Shaping a nanobody against an HPt domain

A glutamate projects from a helix of the target, an HPt domain-containing protein from Acidobacteriota, beside a patch of leucines and methionines ringed by more acidic residues. All the structures and shifts in binding described here come from computation, not from experiment.

Target sequence: MATDPDSGLRGEDPADSRLDLDVMDQLLGLDDGEVGLLEEMLGLYKEDTPGRIEAIGVALAEGDMAEMADVAHAVKGSAGTMGAPKVRAVAALLEGGGRQGKWEAPAGELLERLKAAYGESVAALEAFVAARKAG

Starting nanobody: EVQLVESGGGVVQPGGSLRLSCVASRIDFSRLIMAWYRQTPGNQRDWLATISRTGRIYYADSVKGRFTVSRDNAKNTVYLQMNSLRPEDTALYYCRDIFFNYWGQGTLVTVSS

Predicted complex (target, then binder):
């Protein structure tokens, strides 16, 4: 799995962490410590990512491994931008499986893990935003 | 595939102005959160400004009051108006879609007498 160049300074193992705090700091920094931009990005994440996860499932069912890998790559990128390391990590496994045929787990299992990781990431991001608005 | 293309760079004297454009294609531009960055040789890209989907605007302290970002969703375009240019503004200027992480190729701005 490729690591975010900035994650080694403050981050934990992406598979064990709900949010990449270095990414959160970077996003807050763009908004002078406020959460407005992060809220807008979270909105787009929620608008976009479920459809991409569904598209991964459709591509898998049709046997279109190239399309599946391309969509997984997009999810991996967006998850990295949002500081969602579990989503990024599972999307990377799907991408790698589709491009190289080297599967860490069955594709259907990875897809279910991706759905779960996505749900966890949204909850964590919403809590992060809520905590900063209360403070 | 999504493309972001910058234009409007050039050579300008100190105190001058330039307007950069970045046109997005093959994506719903109204969904994009757009930013401008610049890079000098041997350095990382520096964030300059962001304009959100709802029109909220954020600036780096180094450019506040001199640079203005705007967007025209009908033309799939984000703009950077740069005023009171200084030699230290000389750089390669990039637009970026923050959420989907697409970058343009850059447009060169040279501020020199």
């Amino acid at each position: 799995m490729a690591t975010d160049p900035d994650s080694g300074l403050r981050g934990e193992d992406p598979a064990d962490s709900r949010l990449d705090l270095d990414v959160m700091d970077q996003l807050l920094g763009l908004d002078d410590g406020e959460v407005g931009l992060l809220e807008e990005m979270l909105g787009l994440y929620k608008e976009d990512t479920p459809g991409r996860i569904e598209a991964i499932g459709v591509a898998l069912a049709e046997g279109d491994m190239a399309e599946m890998a391309d969509v997984a790559h997009a999810v991996k990128g967006s998850a990295g931008t949002m500081g969602a390391p579990k989503v990024r990590a599972v999307a990377a496994l799907l991408e790698g499986g589709g491009r190289q045929g080297k599967w860490e787990a069955p594709a259907g299992e990875l897809l279910e893990r991706l759905k779960a990781a996505y749900g966890e990431s949204v909850a964590a991001l919403e809590a992060f935003v809520a905590a900063r608005k209360a403070g | 595939e999504v493309q972001l293309v910058e234009s409007g760079g050039g050579v300008v004297q100190p105190g001058g102005s330039l307007r950069l454009s970045c046109v997005a294609s093959r994506i719903d531009f109204s969904r994009l959160i757009m930013a401008w960055y610049r890079q000098t040789p041997g350095n990382q890209r520096d964030w300059l400004a962001t304009i959100s989907r709802t029109g909220r605007i954020y600036y780096a302290d180094s450019v506040k009051g001199r640079f203005t970002v705007s967007r025209d969703n009908a033309k799939n375009t984000v703009y950077l108006q740069m005023n009171s240019l200084r030699p230290e503004d000389t750089a390669l200027y990039y637009c970026r879609d923050i959420f989907f992480n697409y970058w343009g190729q850059g447009t060169l701005v040279t501020v020199s007498s």

Numbering runs sequentially along each chain, not by an antibody scheme. The glutamate is target Glu40, and it faces the binder's CDR2 loop, while CDR1 and CDR3 lie over target Met41 and Leu44. Each trial makes swaps in the template, the best binder so far.

What does R31Y+R53Y+F100R do? Binder Arg31 (CDR1), Arg53 (CDR2) and Phe100 (CDR3) all touch target Leu44. The arginines form salt bridges with target Asp48 and Glu47 respectively, and Phe100 also meets Asp48.

Prediction: The variant ranks far lower and cannot be placed reliably on the target. Losing the charge pairs may contribute, but the swaps cannot be judged separately.

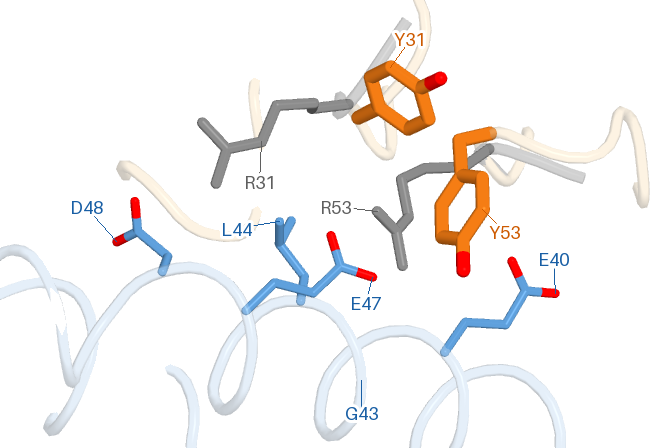
R31Y and R53Y laid onto the template's pose near target Leu44, Glu47 and Asp48, with old side chains gray, new ones orange and target residues blue. The close-ups each come from a single predicted structure, whose polar contacts are dashed; the text counts only contacts that most of the models share.

What about S52T, at the CDR2 serine that hydrogen-bonds to target Glu40?

Prediction: The ranking is about level, and the template stays. Threonine keeps the bond and leans against Glu40, so its extra methyl group seems merely tolerated.

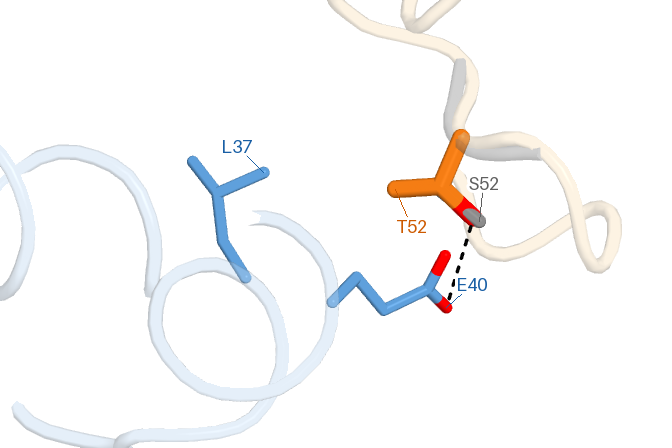
S52T beside target Leu37 and Glu40.

How does Y58R+I98R+F99I fare? Binder Tyr58 (CDR2) rests on target Asp31 and Leu37. In CDR3, Ile98 touches target Met41, and Phe99 sits among target Leu44, Tyr45, Asp48, Ser78 and Met82.

Prediction: It is expected to be a much weaker binder. No dependable complex emerges, though a new charge and a lost ring plausibly suit the largely nonpolar surface under CDR3 poorly.

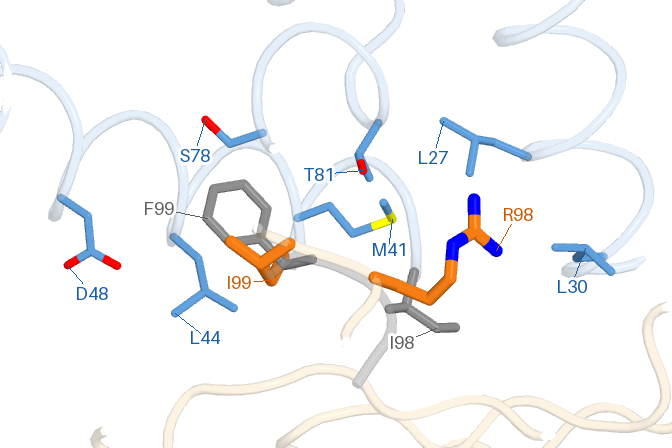
F99I and I98R near target Met41, Leu44 and Ser78.

What if S52F replaces the binder hydroxyl that bonds to target Glu40 with an aromatic ring?

Prediction: Predicted affinity increases, and this becomes the template. Phe52 lies against target Asp31, Leu37 and Glu40, while binder Arg56 moves its salt bridge from Glu40 to Asp31. The broader contact probably outweighs the missing hydrogen bond.

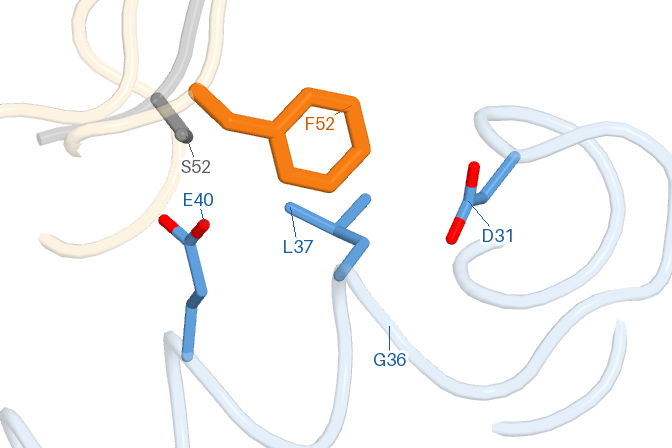
S52F with target Asp31, Gly36, Leu37 and Glu40.

What does F99Y change? In this template, binder Phe99 nestles among target Met41, Leu44, Tyr45, Ser78 and Met82, with a backbone hydrogen bond to Thr81.

Prediction: Predicted affinity is essentially unchanged, so Phe99 stays. Tyrosine makes the same contacts, suggesting that the ring does the work and the hydroxyl adds little.

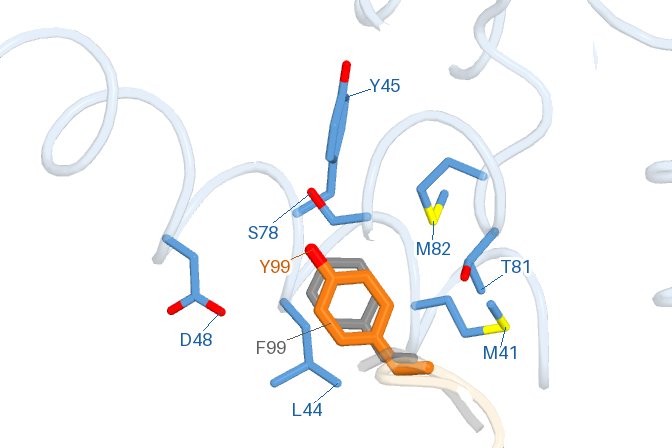
F99Y among target Met41, Leu44, Tyr45, Ser78 and Met82.

What follows from F52S+Y58R+F100W? Binder Phe52 covers target Asp31, Leu37 and Glu40. Binder Tyr58 touches target Leu30, Asp31 and Asp32, hydrogen-bonding to the last, and Phe100 meets target Asp48.

Prediction: The variant is predicted to bind better and becomes the template. Ser52 regains its bond to target Glu40, Arg58 forms salt bridges with target Asp31, Asp32 and Glu34, and Trp100 spans target Leu44 and Asp48. Positive charge beside that acidic stretch is a likely help, although no swap can take the credit alone.

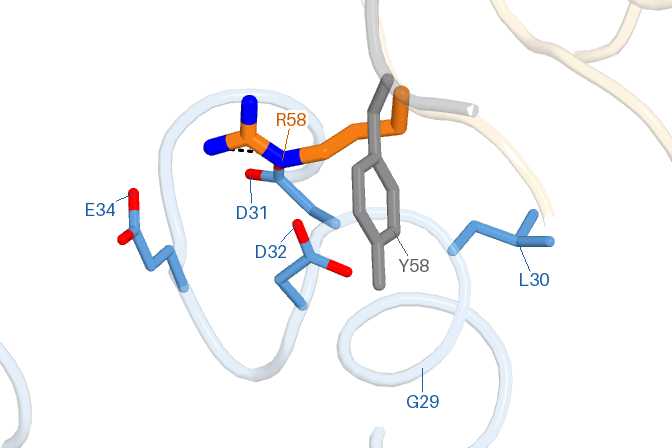
Y58R beside target Leu30, Asp31, Asp32 and Glu34.

Where does R58L+I98S+W100F land? Binder Arg58 pairs with target Asp31, Asp32 and Glu34, Ile98 touches target Met41, and Trp100 covers target Leu44 and Asp48.

Prediction: It ranks lower. Leu58 rests on target Leu30, Asp31 and Leu37, Ser98 only grazes target Met41 and Thr81, and Phe100 keeps just Asp48. Lost charge pairing and thinner packing could both contribute.

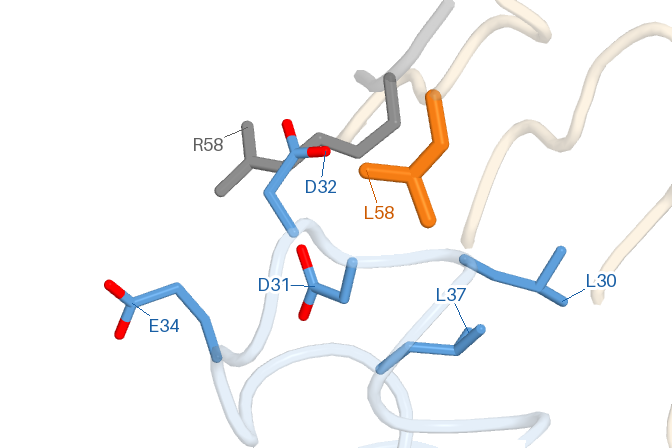
R58L near target Leu30, Asp31, Asp32, Glu34 and Leu37.

What does S52Y+F99I+W100H bring? Binder Ser52 bonds to target Glu40, Phe99 occupies the patch around target Met41, Tyr45 and Met82, and Trp100 lies on target Leu44 and Asp48.

Prediction: There is a large predicted loss, with no trustworthy placement. Since binder position 52 accepts a ring in an earlier template, the CDR3 swaps are the likelier cause, though this is uncertain.

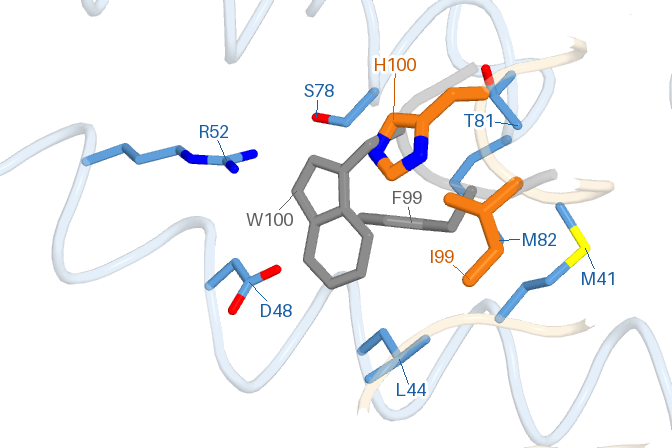
F99I and W100H near target Met41, Leu44, Asp48 and Met82.

How about I33Y+R53F+R56Q? Binder Ile33 (CDR1) lies along target Leu37, Glu40, Met41 and Leu44. In CDR2, Arg53 contacts target Glu40 and Leu44 and pairs with Glu47, while Arg56 touches target Gly36 and pairs with Asp31 and Glu34.

Prediction: Predicted affinity decreases sharply, and the binding geometry is unresolved. Crowding at binder position 33 and less positive charge facing an acidic surface are both possible reasons.

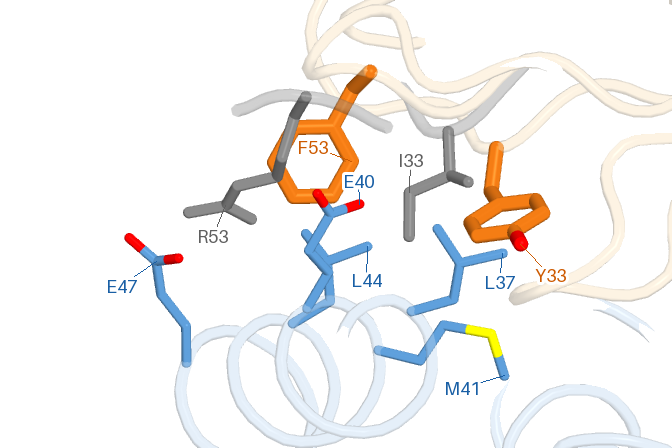
I33Y and R53F near target Leu37, Glu40, Leu44 and Glu47.

What does F99S do alone, at the binder ring touching target Met41, Leu44, Tyr45, Ser78 and Met82?

Prediction: The variant is predicted to bind far worse. Serine scarcely reaches target Leu44, Ser78 and Thr81, and binder Trp100 loses contact with Leu44 too. This isolated swap suggests that the ring anchors CDR3, filling a nonpolar space that a small polar residue cannot.

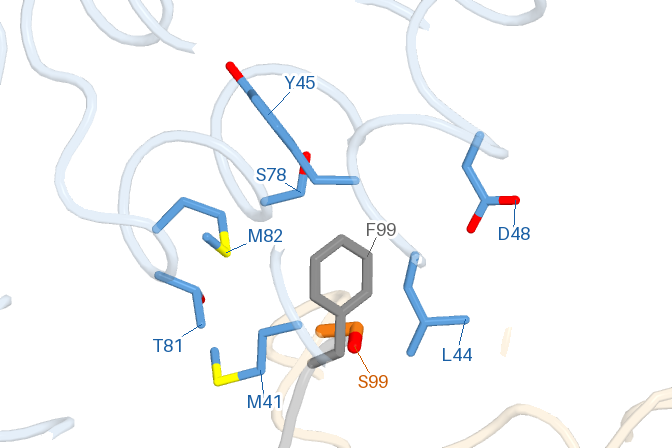
F99S among target Met41, Leu44, Tyr45, Ser78 and Met82.

And L32F, at a CDR1 leucine with no consistent target contact?

Prediction: It ranks about the same and is not adopted. The phenylalanine finds no lasting contact either, which probably explains the indifference.

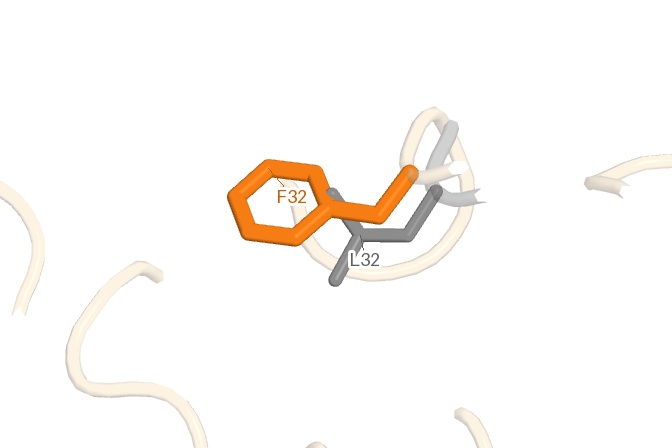
L32F, with no target residue close enough to be drawn.

What comes of R58K+F99V+W100N? Binder Arg58 pairs with target Asp31, Asp32 and Glu34, Phe99 fills the patch around target Met41 and Met82, and Trp100 covers target Leu44 and Asp48.

Prediction: A much weaker binder is expected. Lys58 still touches the target aspartates but forms a salt bridge only with Glu34. Val99 reaches only target Leu44, and Asn100 just brushes target Arg52 and Thr81. Given F99S, the lost ring at position 99 is probably part of the cause.

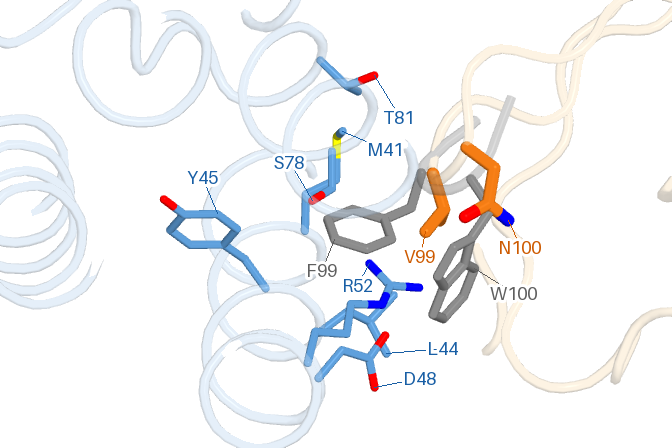
F99V and W100N near target Leu44, Asp48, Arg52 and Thr81.

How does R53K+T54N+I98L compare? Binder Arg53 has a backbone hydrogen bond with target Glu40, touches Leu44 and pairs with Glu47. Its CDR2 neighbour Thr54 touches and hydrogen-bonds to target Glu40, and Ile98 meets target Met41.

Prediction: It ranks higher, and all the swaps enter the template. Lys53 and Asn54 both lie against target Glu40 and make backbone hydrogen bonds with it. Lys53 keeps target Leu44 but not the Glu47 salt bridge, and Leu98 only skims the target. These contacts do not readily explain the predicted gain.

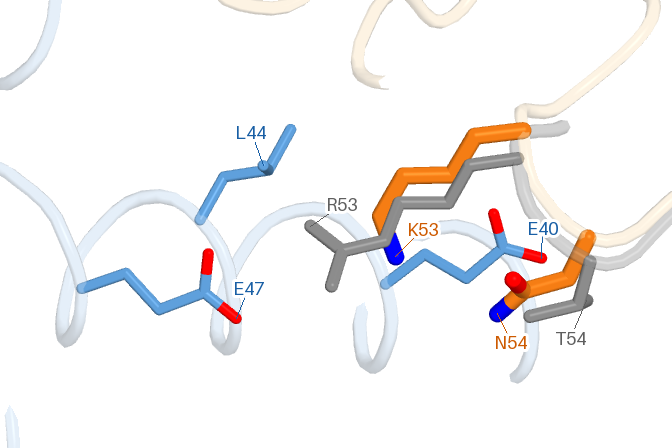
R53K and T54N beside target Glu40, Leu44 and Glu47.

What happens with I33L+S52R+F99Y? Binder Ile33 touches target Leu37, Glu40, Met41 and Leu44, Ser52 bonds to target Glu40, and Phe99 holds its usual patch, with a backbone bond to target Thr81.

Prediction: The predicted loss is large. Leu33 misses target Leu44, binder Arg52 forms salt bridges with target Asp31 and Glu40, and Tyr99 hydrogen-bonds to target Asp48 but leaves Ser78 and Thr81. Binder Asn54 also loses Glu40. Because F99Y alone is neutral in an earlier template, the other swaps or the combination may be shifting the loops.

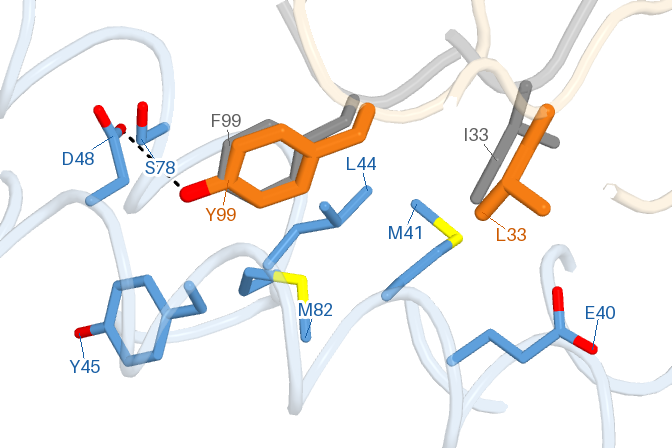
F99Y and I33L near target Glu40, Met41, Leu44 and Asp48.

What does S52T do in the present template, where binder Ser52 still hydrogen-bonds to target Glu40?

Prediction: Predicted binding holds about steady, and serine stays. Threonine keeps the bond and adds contact with target Glu40, and binder Asn54 gains a hydrogen bond to it, apparently to little effect.

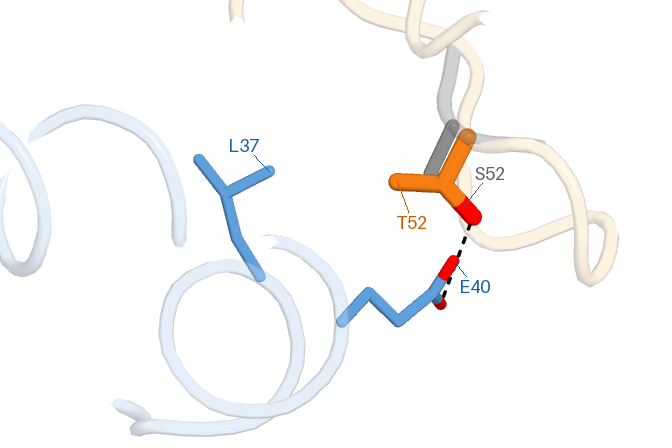
S52T next to target Leu37 and Glu40.

What about I33W alone, at the binder isoleucine lying along target Leu37, Glu40, Met41 and Leu44?

Prediction: It ranks far lower, with no convincing bound arrangement. Tryptophan is also hydrophobic, so its bulk against the helix is the likely trouble.

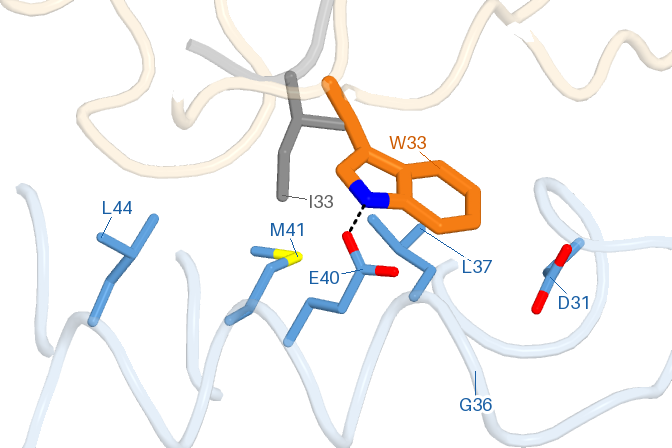
I33W near target Leu37, Glu40, Met41 and Leu44.

How does I33V+R56Y+L98Y fare? Binder Ile33 lies on that same helix, Arg56 touches target Gly36 and pairs with Asp31 and Glu34, and Leu98 grazes target Leu30, Leu37, Met41 and Thr81.

Prediction: It is predicted to bind far worse, and its position on the target is uncertain. Tyrosine cannot replace arginine's salt bridges and valine offers less surface, either of which may matter.

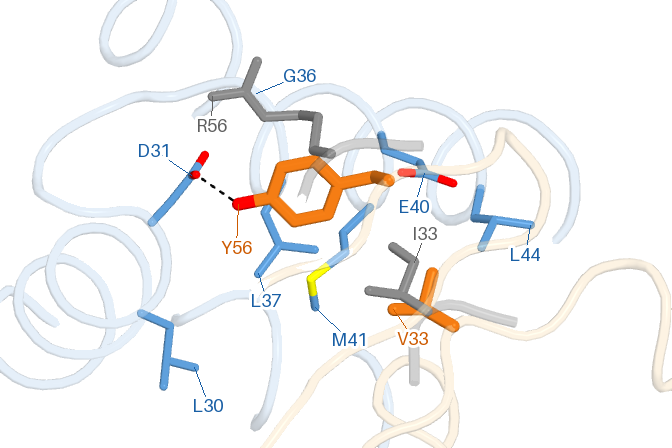
R56Y and I33V near target Asp31, Gly36, Leu37 and Met41.

What does I33V+R56Y+L98R do? Again, binder Ile33 starts on the helix around target Met41, Arg56 pairs with target Asp31 and Glu34, and Leu98 lightly meets a mostly nonpolar surface.

Prediction: Predicted affinity decreases steeply, again without a reliable complex. The shared I33V and R56Y swaps may explain both results, but position 98 could also disfavour both tyrosine and arginine.

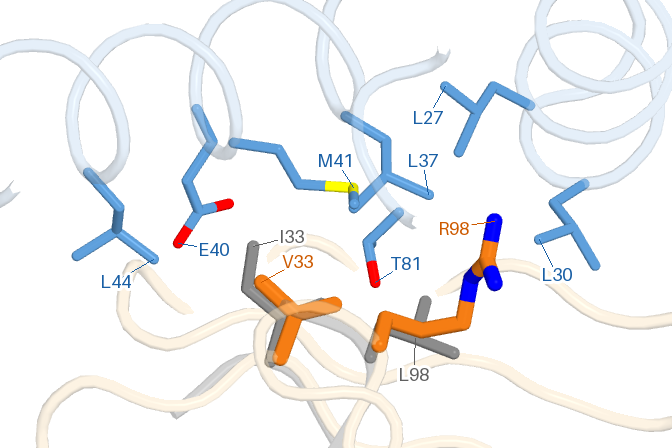
I33V and L98R near target Leu30, Leu37, Met41 and Thr81.

The best design overall carries R53K+T54N+Y58R+I98L+F100W. It ranks far higher than the starting nanobody, and its interface is predicted with confidence.

Final sequence: EVQLVESGGGVVQPGGSLRLSCVASRIDFSRLIMAWYRQTPGNQRDWLATISKNGRIRYADSVKGRFTVSRDNAKNTVYLQMNSLRPEDTALYYCRDLFWNYWGQGTLVTVSS

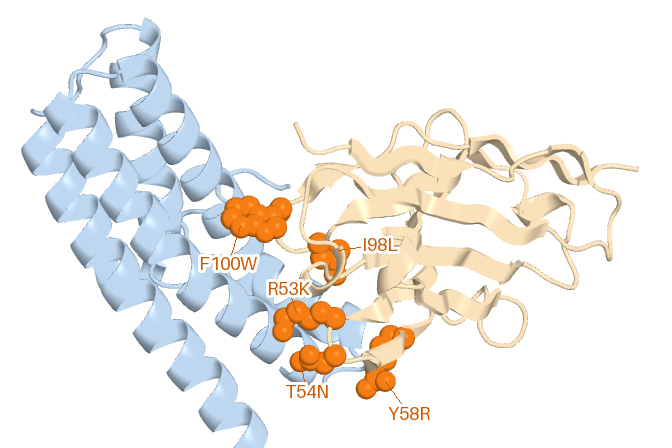
The whole final complex, with the target pale blue, the binder pale orange and side chains that differ from the start as orange spheres.

What, then, does this target want? On its nonpolar patch, the predictions favour an aromatic ring at binder position 99, phenylalanine or tyrosine, set among target Met41, Leu44, Tyr45, Ser78 and Met82. They also favour the compact binder Ile33 along the helix from target Leu37 to Leu44. At the edges, binder Trp100 meets target Asp48, and the unchanged framework Trp47 meets target Leu30.

On the acidic side, the predictions favour arginines at binder positions 56 and 58, facing target Asp31, Asp32 and Glu34, though neither is tested alone. Binder Ser52, Lys53 and Asn54 surround target Glu40 with hydrogen bonds. Position 52 has some latitude: threonine is neutral, and phenylalanine gives a predicted gain in the starting design.

The predictions argue against a small residue at binder position 99 or a bulky ring at 33 and, less directly, against removing the charge at 56 or 58 or adding one at 98. New salt bridges alone do not ensure a higher rank when neighbouring contacts are lost.